# Reshaping a minibinder for a Thermococcus DUF6062 protein

The target, a DUF6062 family protein from Thermococcus: MDLIGVYLREAMDEGCPVCRILRSYEESQIETILYEHVNDPEVRKKFRKSLGLCTYHAWKTLEKAYSEPPLLGPLGVAIIYEDVLSRYIGFLEDGRVSKEEGCFLCELVREKERSTIEALPIE

The starting binder, 69 residues long: MSEEKMKKSLLKLFKKVSKFLRKAKKNPDKADKGAEFLGMITEALDKFDDGDNVEEAVELLEELAEILR

A model of the two together, with the target as the first chain:
């Protein structure tokens, strides 16, 4: 096995290639939301409809918020989740809680997984 | 504790956390602390949605509210 073949096998052995692509995409999307799309009306609407992120993505978002300059990451979280909690409070006052959509990041990652698998040279 | 009493407790706690996050939106120094507990807020909401874990959800929100004091 030549040297290039050894490097390729080591990269695959360190983790599933699709999994590594999705993990990188997931982190990039979290960063983009926190720093570029906090005030995007469509993004805010999705967070309100889902009443926030799932537990896994909530912890990933927190982790990412503190790995970047702290003023922007934590501020983005506060802006989004103040809105989410305000809507949750409204639902509780009305007597029903209703999520219209699932976790926004789960949807993005699931869609990226589909497109990534379709692009693989696997026949 | 009755479901109605738990709902009232959750409302009070959510309003306290929401008030803190509203301040954090206007004061970046406070945003740092508030963001630290996104995971705890999310876990409390998930436990509430389970229905069998509402008391655990209240406990998590009480802990969060105390830390955010």
């Amino acid at each position: 096995m030549d040297l290039i073949g050894v490097y390729l096998r080591e990269a695959m052995d360190e983790g599933c290639p699709v999994c590594r692509i999705l993990r990188s995409y997931e982190e990039s999307q979290i960063e983009t939301i926190l720093y570029e799309h906090v005030n995007d009306p469509e993004v805010r609407k999705k967070f309100r409809k889902s009443l926030g992120l799932c537990t896994y993505h909530a912890w990933k978002t927190l982790e990412k918020a503190y790995s970047e300059p702290p003023l922007l990451g934590p501020l983005g979280v506060a802006i989004i989740y103040e809105d989410v909690l305000s809507r949750y409070i409204g639902f509780l006052e009305d007597g029903r809680v209703s999520k219209e959509e699932g976790c926004f990041l789960c949807e993005l990652v699931r869609e990226k997984e589909r497109s990534t698998i379709e692009a693989l040279p696997i026949e | 504790m009755s479901e109605e009493k738990m709902k009232k407790s959750l409302l009070k706690l959510f309003k306290k956390v929401s008030k803190f996050l509203r301040k954090a939106k206007k004061n970046p120094d406070k945003a740092d602390k508030g963001a630290e507990f996104l995971g705890m807020i999310t876990e409390a909401l998930d436990k509430f949605d389970d229905g069998d874990n509402v008391e655990e959800a209240v406990e998590l929100l009480e802990e969060l509210a105390e830390i955010l004091r």

The site is largely helical, spanning target residues L53 to G95, and mixes nonpolar and aromatic side chains with the acidic E82 and E93. All structures and binding effects here come from computation, and none has been observed experimentally.

Every replacement is in the binder. Each variant is made from, and compared with, the template, meaning the best design so far.

## 1. G34->A

Is G34->A predicted to gain affinity? Yes, affinity improves. The starting binder has no reliable pose, whereas this variant docks. A34 makes no stable target contact, so the benefit may come from alanine steadying helix 2 better than flexible glycine. This becomes the template.

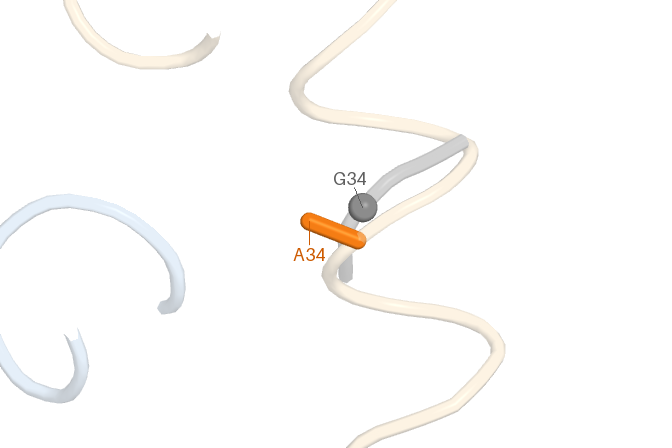
G34->A, with no target residue near enough to draw; close-ups show old side chains gray, new ones orange and target residues blue. Throughout, dashed lines are the polar contacts of just the one model drawn; some don't hold up in repeat predictions, and the text doesn't count them.

## 2. K25->L

Is predicted binding lost with K25->L? Yes, it declines sharply, and no dependable pose remains. In helix 1, K25 lies against target A78, I79 and E82 and forms a salt bridge with E82. Leucine offers hydrocarbon but no charge, suggesting that the bridge matters.

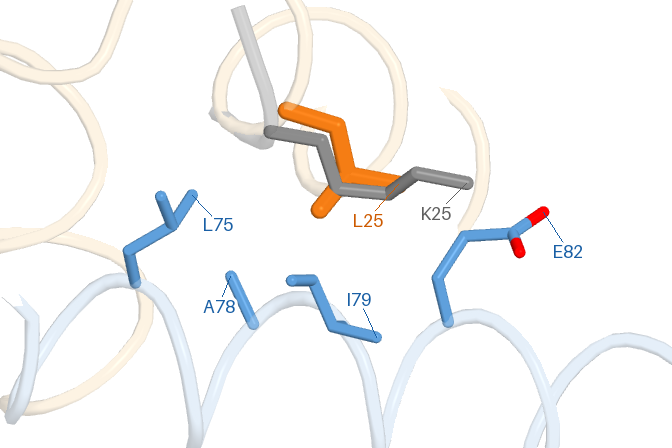
K25->L beside target L75, A78, I79 and E82.

## 3. A24->E and K25->R

With A24->E and K25->R, does the modelled binder become less sticky? Yes, much less, and its placement becomes uncertain. Arginine keeps the positive charge but has a bulkier tip, while glutamate puts a charge where A24 grazes nonpolar target L75 and A78. Either could be responsible.

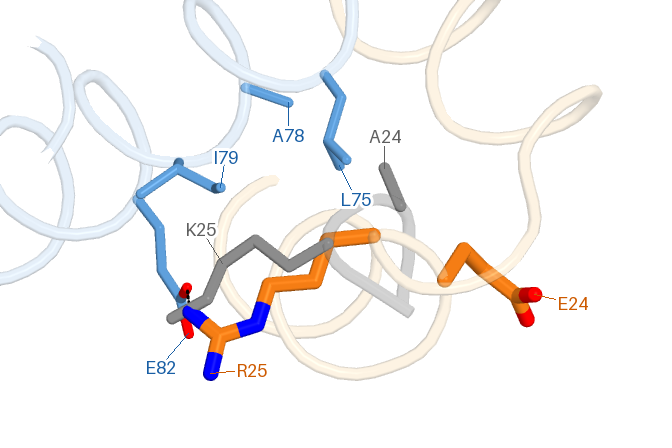
A24->E and K25->R near target L75, A78, I79 and E82.

## 4. R22->V and K25->Y

Do R22->V and K25->Y raise predicted affinity? No, they greatly reduce it, leaving no convincing pose. Both original helix 1 residues form salt bridges with target E82. Neither replacement can, which plausibly explains the loss.

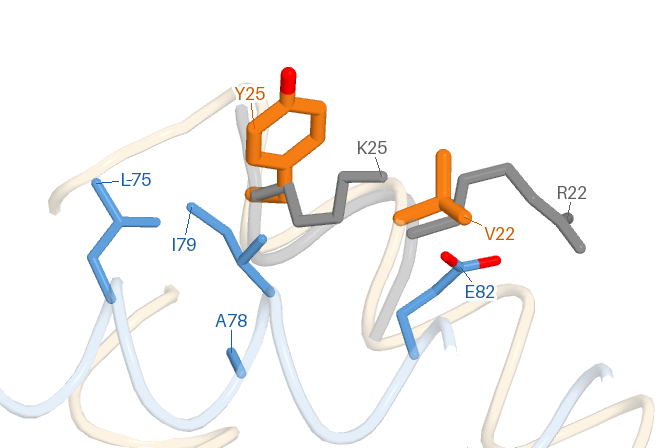
R22->V and K25->Y near target L75, A78, I79 and E82.

## 5. L21->K and K25->H

Is computed binding lost with L21->K and K25->H? Yes, it declines. K21 takes over the bridge to target E82 and touches I79, but gives up leucine's packing on target Y81 and L85. H25 only brushes target L75, and contacts shift along helix 1. Relocating the lysine apparently cannot reproduce the original fit.

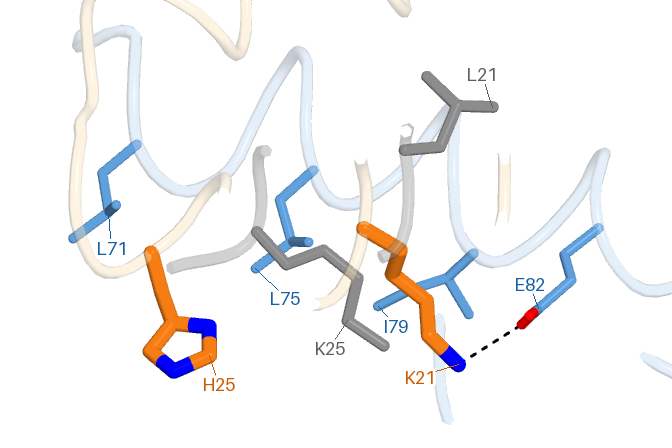
L21->K and K25->H near target L71, L75, I79 and E82, with the old binder laid onto the new pose.

## 6. I41->L

Does I41->L make the binder less sticky in the prediction? No, it is about equally sticky. This helix 2 position keeps target L85 and adds Y81, while binder L21 loses L85 and other helix 1 contacts form. Either nonpolar isomer seems to fit, and the template stays.

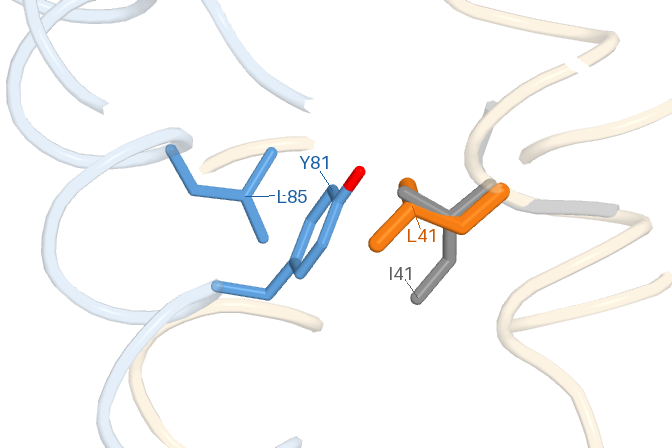
I41->L beside target Y81 and L85.

## 7. L11->V and D46->E

Do L11->V and D46->E bring a predicted affinity gain? No, they reduce affinity. In helix 1, the shorter valine keeps target L92 and E93 but loses I89. In helix 2, E46 still hydrogen-bonds to target T55 and adds a bond to its backbone. Thinner packing may be the cost, though neither replacement is tested alone.

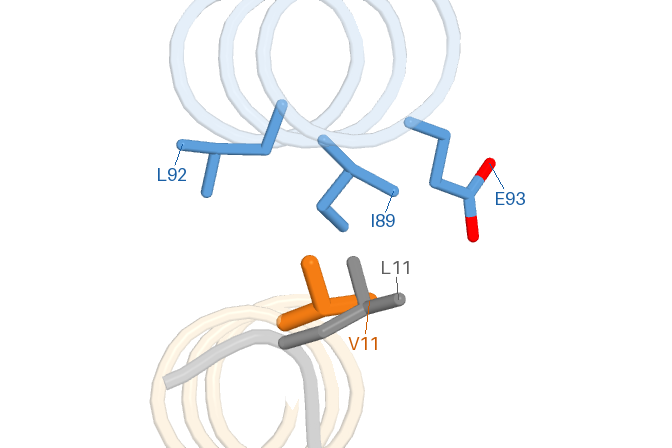
L11->V beside target I89, L92 and E93.

## 8. R22->S and G39->I

Is binding expected to fall with R22->S and G39->I? Yes, it declines, and the pose is no longer trustworthy. Serine gives up the salt bridge to target E82. In helix 2, G39 skims target W59, where a branched isoleucine may lack room. The two effects cannot be separated.

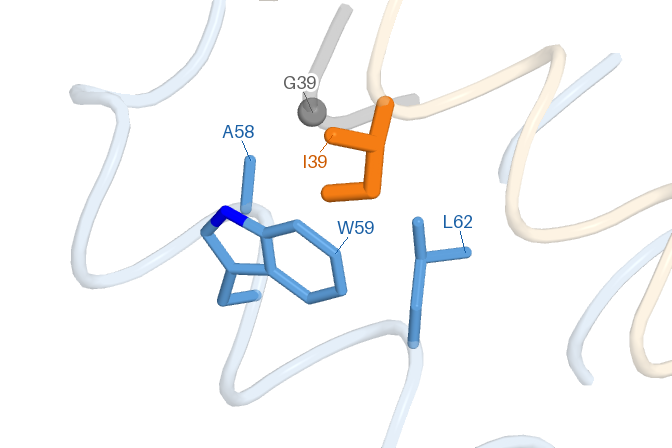
G39->I near target A58, W59 and L62.

## 9. D32->T

With D32->T, is the modelled binder less sticky? No, it is much the same. This helix 2 residue trades packing on target P74 for Y66 and keeps its backbone hydrogen bond to Y66. That bond needs no particular side chain, which may explain the tolerance. The template stays.

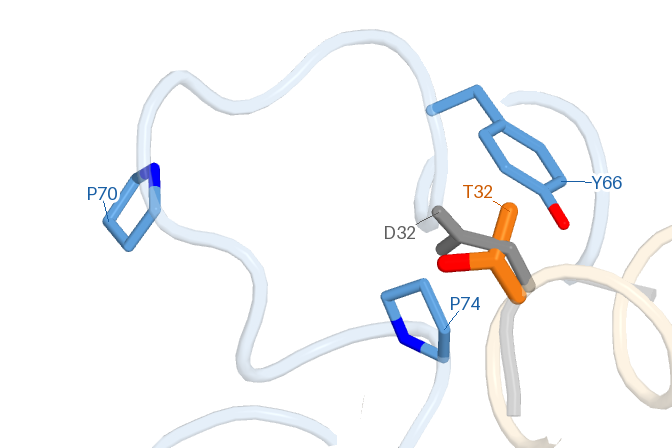
D32->T near target Y66, P70 and P74.

## 10. V17->A

Is V17->A a gain-of-affinity replacement in the model? No, it reduces affinity, and the binder has no clear placement. V17 in helix 1 rests on target L85, and alanine is probably too short to maintain that hydrophobic contact.

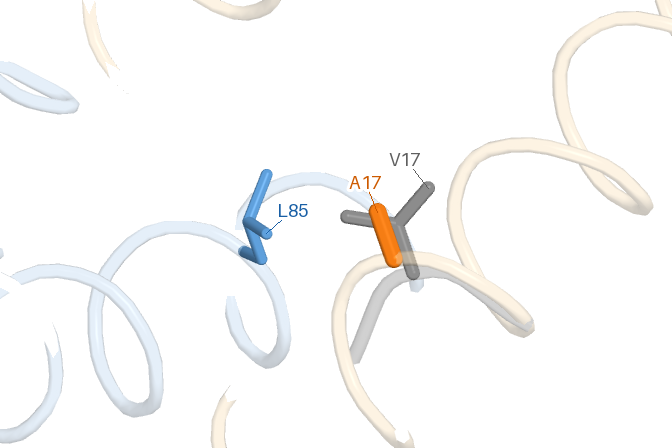
V17->A beside target L85.

## 11. A35->P and L45->K

Is predicted binding lost with A35->P and L45->K? No, it rises greatly. In helix 2, P35 keeps alanine's contacts with target Y66, P74 and V77 and adds L62 and A65. K45 keeps target Y88 and exchanges L85 for L51, but sits near the like charge of target K99, whose salt bridge with binder D49 disappears.

Proline's ring filling a nonpolar hollow is an attractive explanation, although no variant isolates it. Both replacements enter the template.

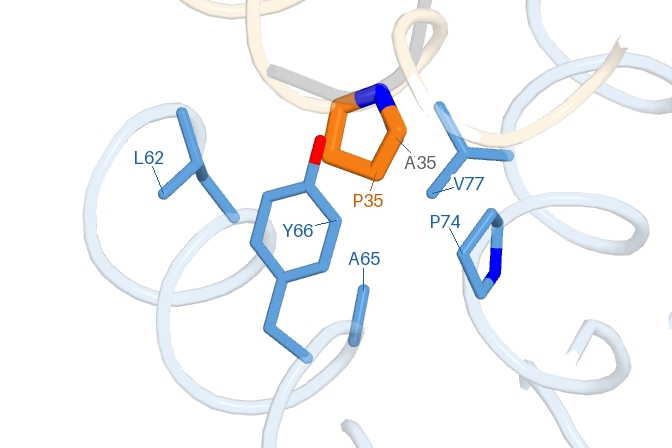
A35->P among target L62, A65, Y66, P74 and V77.

## 12. L10->M and L38->M

Do L10->M and L38->M make the binder less sticky, as computed? No, it becomes stickier. M10 in helix 1 just reaches target Y88, where leucine had no lasting contact. M38 in helix 2 retains target A58, T61, V77 and Y81 and adds L62. Methionine's flexible reach may help at either position, and both are carried forward.

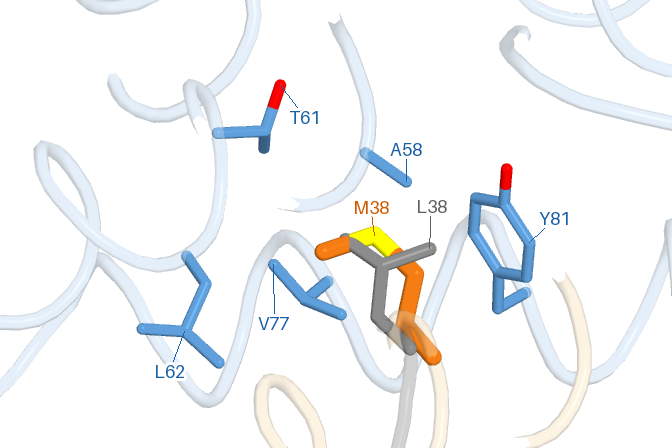
L38->M among target A58, T61, L62, V77 and Y81.

## 13. F14->Y

Is F14->Y expected to gain affinity? Yes, affinity improves. Both rings sit in helix 1 against target L85, Y88 and I89, and some contacts elsewhere vanish, including binder M38's with target L62. The contacts therefore do not explain the gain. Y14 joins the template.

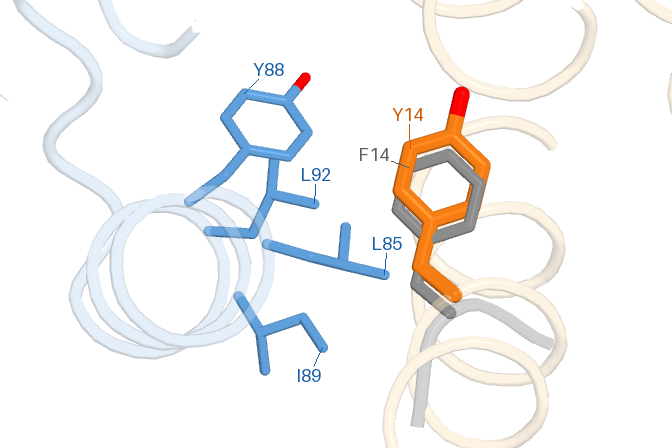
F14->Y beside target L85, Y88, I89 and L92.

## 14. A31->Q

Is modelled binding lost with A31->Q? Yes, it declines steeply. Early in helix 2, glutamine keeps alanine's contact with target P74 and adds L75, while binder P28 loses L75 and binder K7 loses target L92. A longer, polar side chain may suit this nonpolar patch poorly and displace its neighbor.

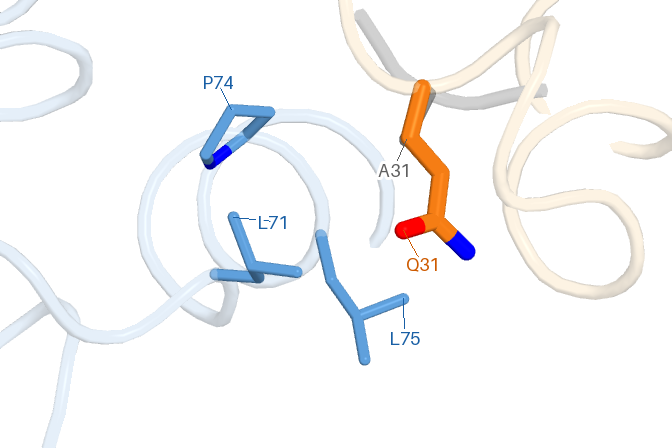
A31->Q near target L71, P74 and L75.

## 15. K25->L

On the present template, does K25->L make the binder less sticky in the prediction? Yes, far less. This time a pose survives, with leucine still against target A78, I79 and E82, but the salt bridge is gone. That strengthens the inference that packing here cannot replace charge pairing.

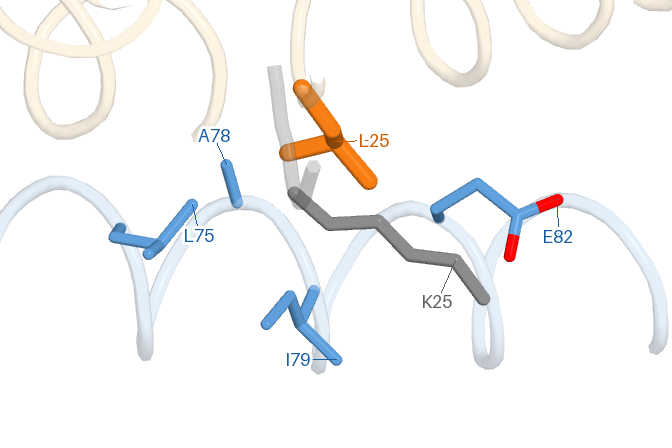
K25->L beside target L75, A78, I79 and E82.

## 16. T42->N

Does T42->N improve predicted affinity? No, it greatly reduces it. In helix 2, T42 nestles against target C54 and A58. Asparagine keeps A58 and loses C54, while hydrogen-bonding to target Y81 and the L53 backbone. Binder M40 also loses target W59, and binder D46 loses its bond to the target T55 backbone. The new bonds probably fail to repay the disturbed fit.

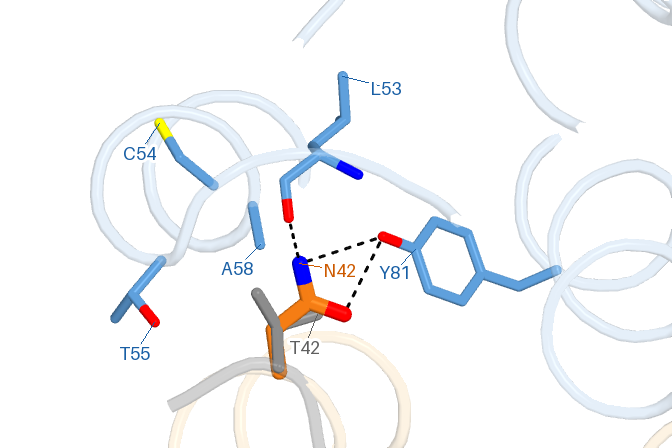
T42->N among target L53, C54, T55, A58 and Y81.

## What the predictions favor

The best design is variant 13, which carries L10->M, F14->Y, G34->A, A35->P, L38->M and L45->K. It has a confidently modelled interface and is predicted to bind far better than the start.

Its sequence: MSEEKMKKSMLKLYKKVSKFLRKAKKNPDKADKAPEFMGMITEAKDKFDDGDNVEEAVELLEELAEILR

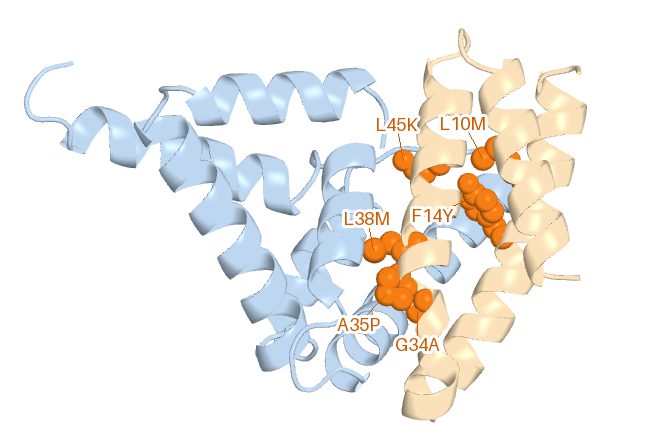
The final complex, with the target pale blue, the binder pale orange and side chains that differ from the start as orange spheres.

On helix 1, the predictions favor lysine at binder position 25, paired with target E82, with R22 alongside and K15 bridging to target E93. They also favor substantial nonpolar or aromatic side chains at binder L11, Y14, V17 and L21, covering the target's helical face from A78 to L92.

On helix 2, they favor small alanines at binder positions 31 and 34, and compact T42 against target C54 and A58. Binder P35 and M38 fill the surface around target V77, though each arrived with a second replacement. Binder E43 and D46 supply hydrogen bonds to target W59 and T55. Position 32 tolerates aspartate or threonine, and position 41 isoleucine or leucine.

The changes to avoid, by these predictions, are removing the charge at binder position 25, shrinking V17, and putting longer polar side chains at 31 or 42, even when they make new contacts.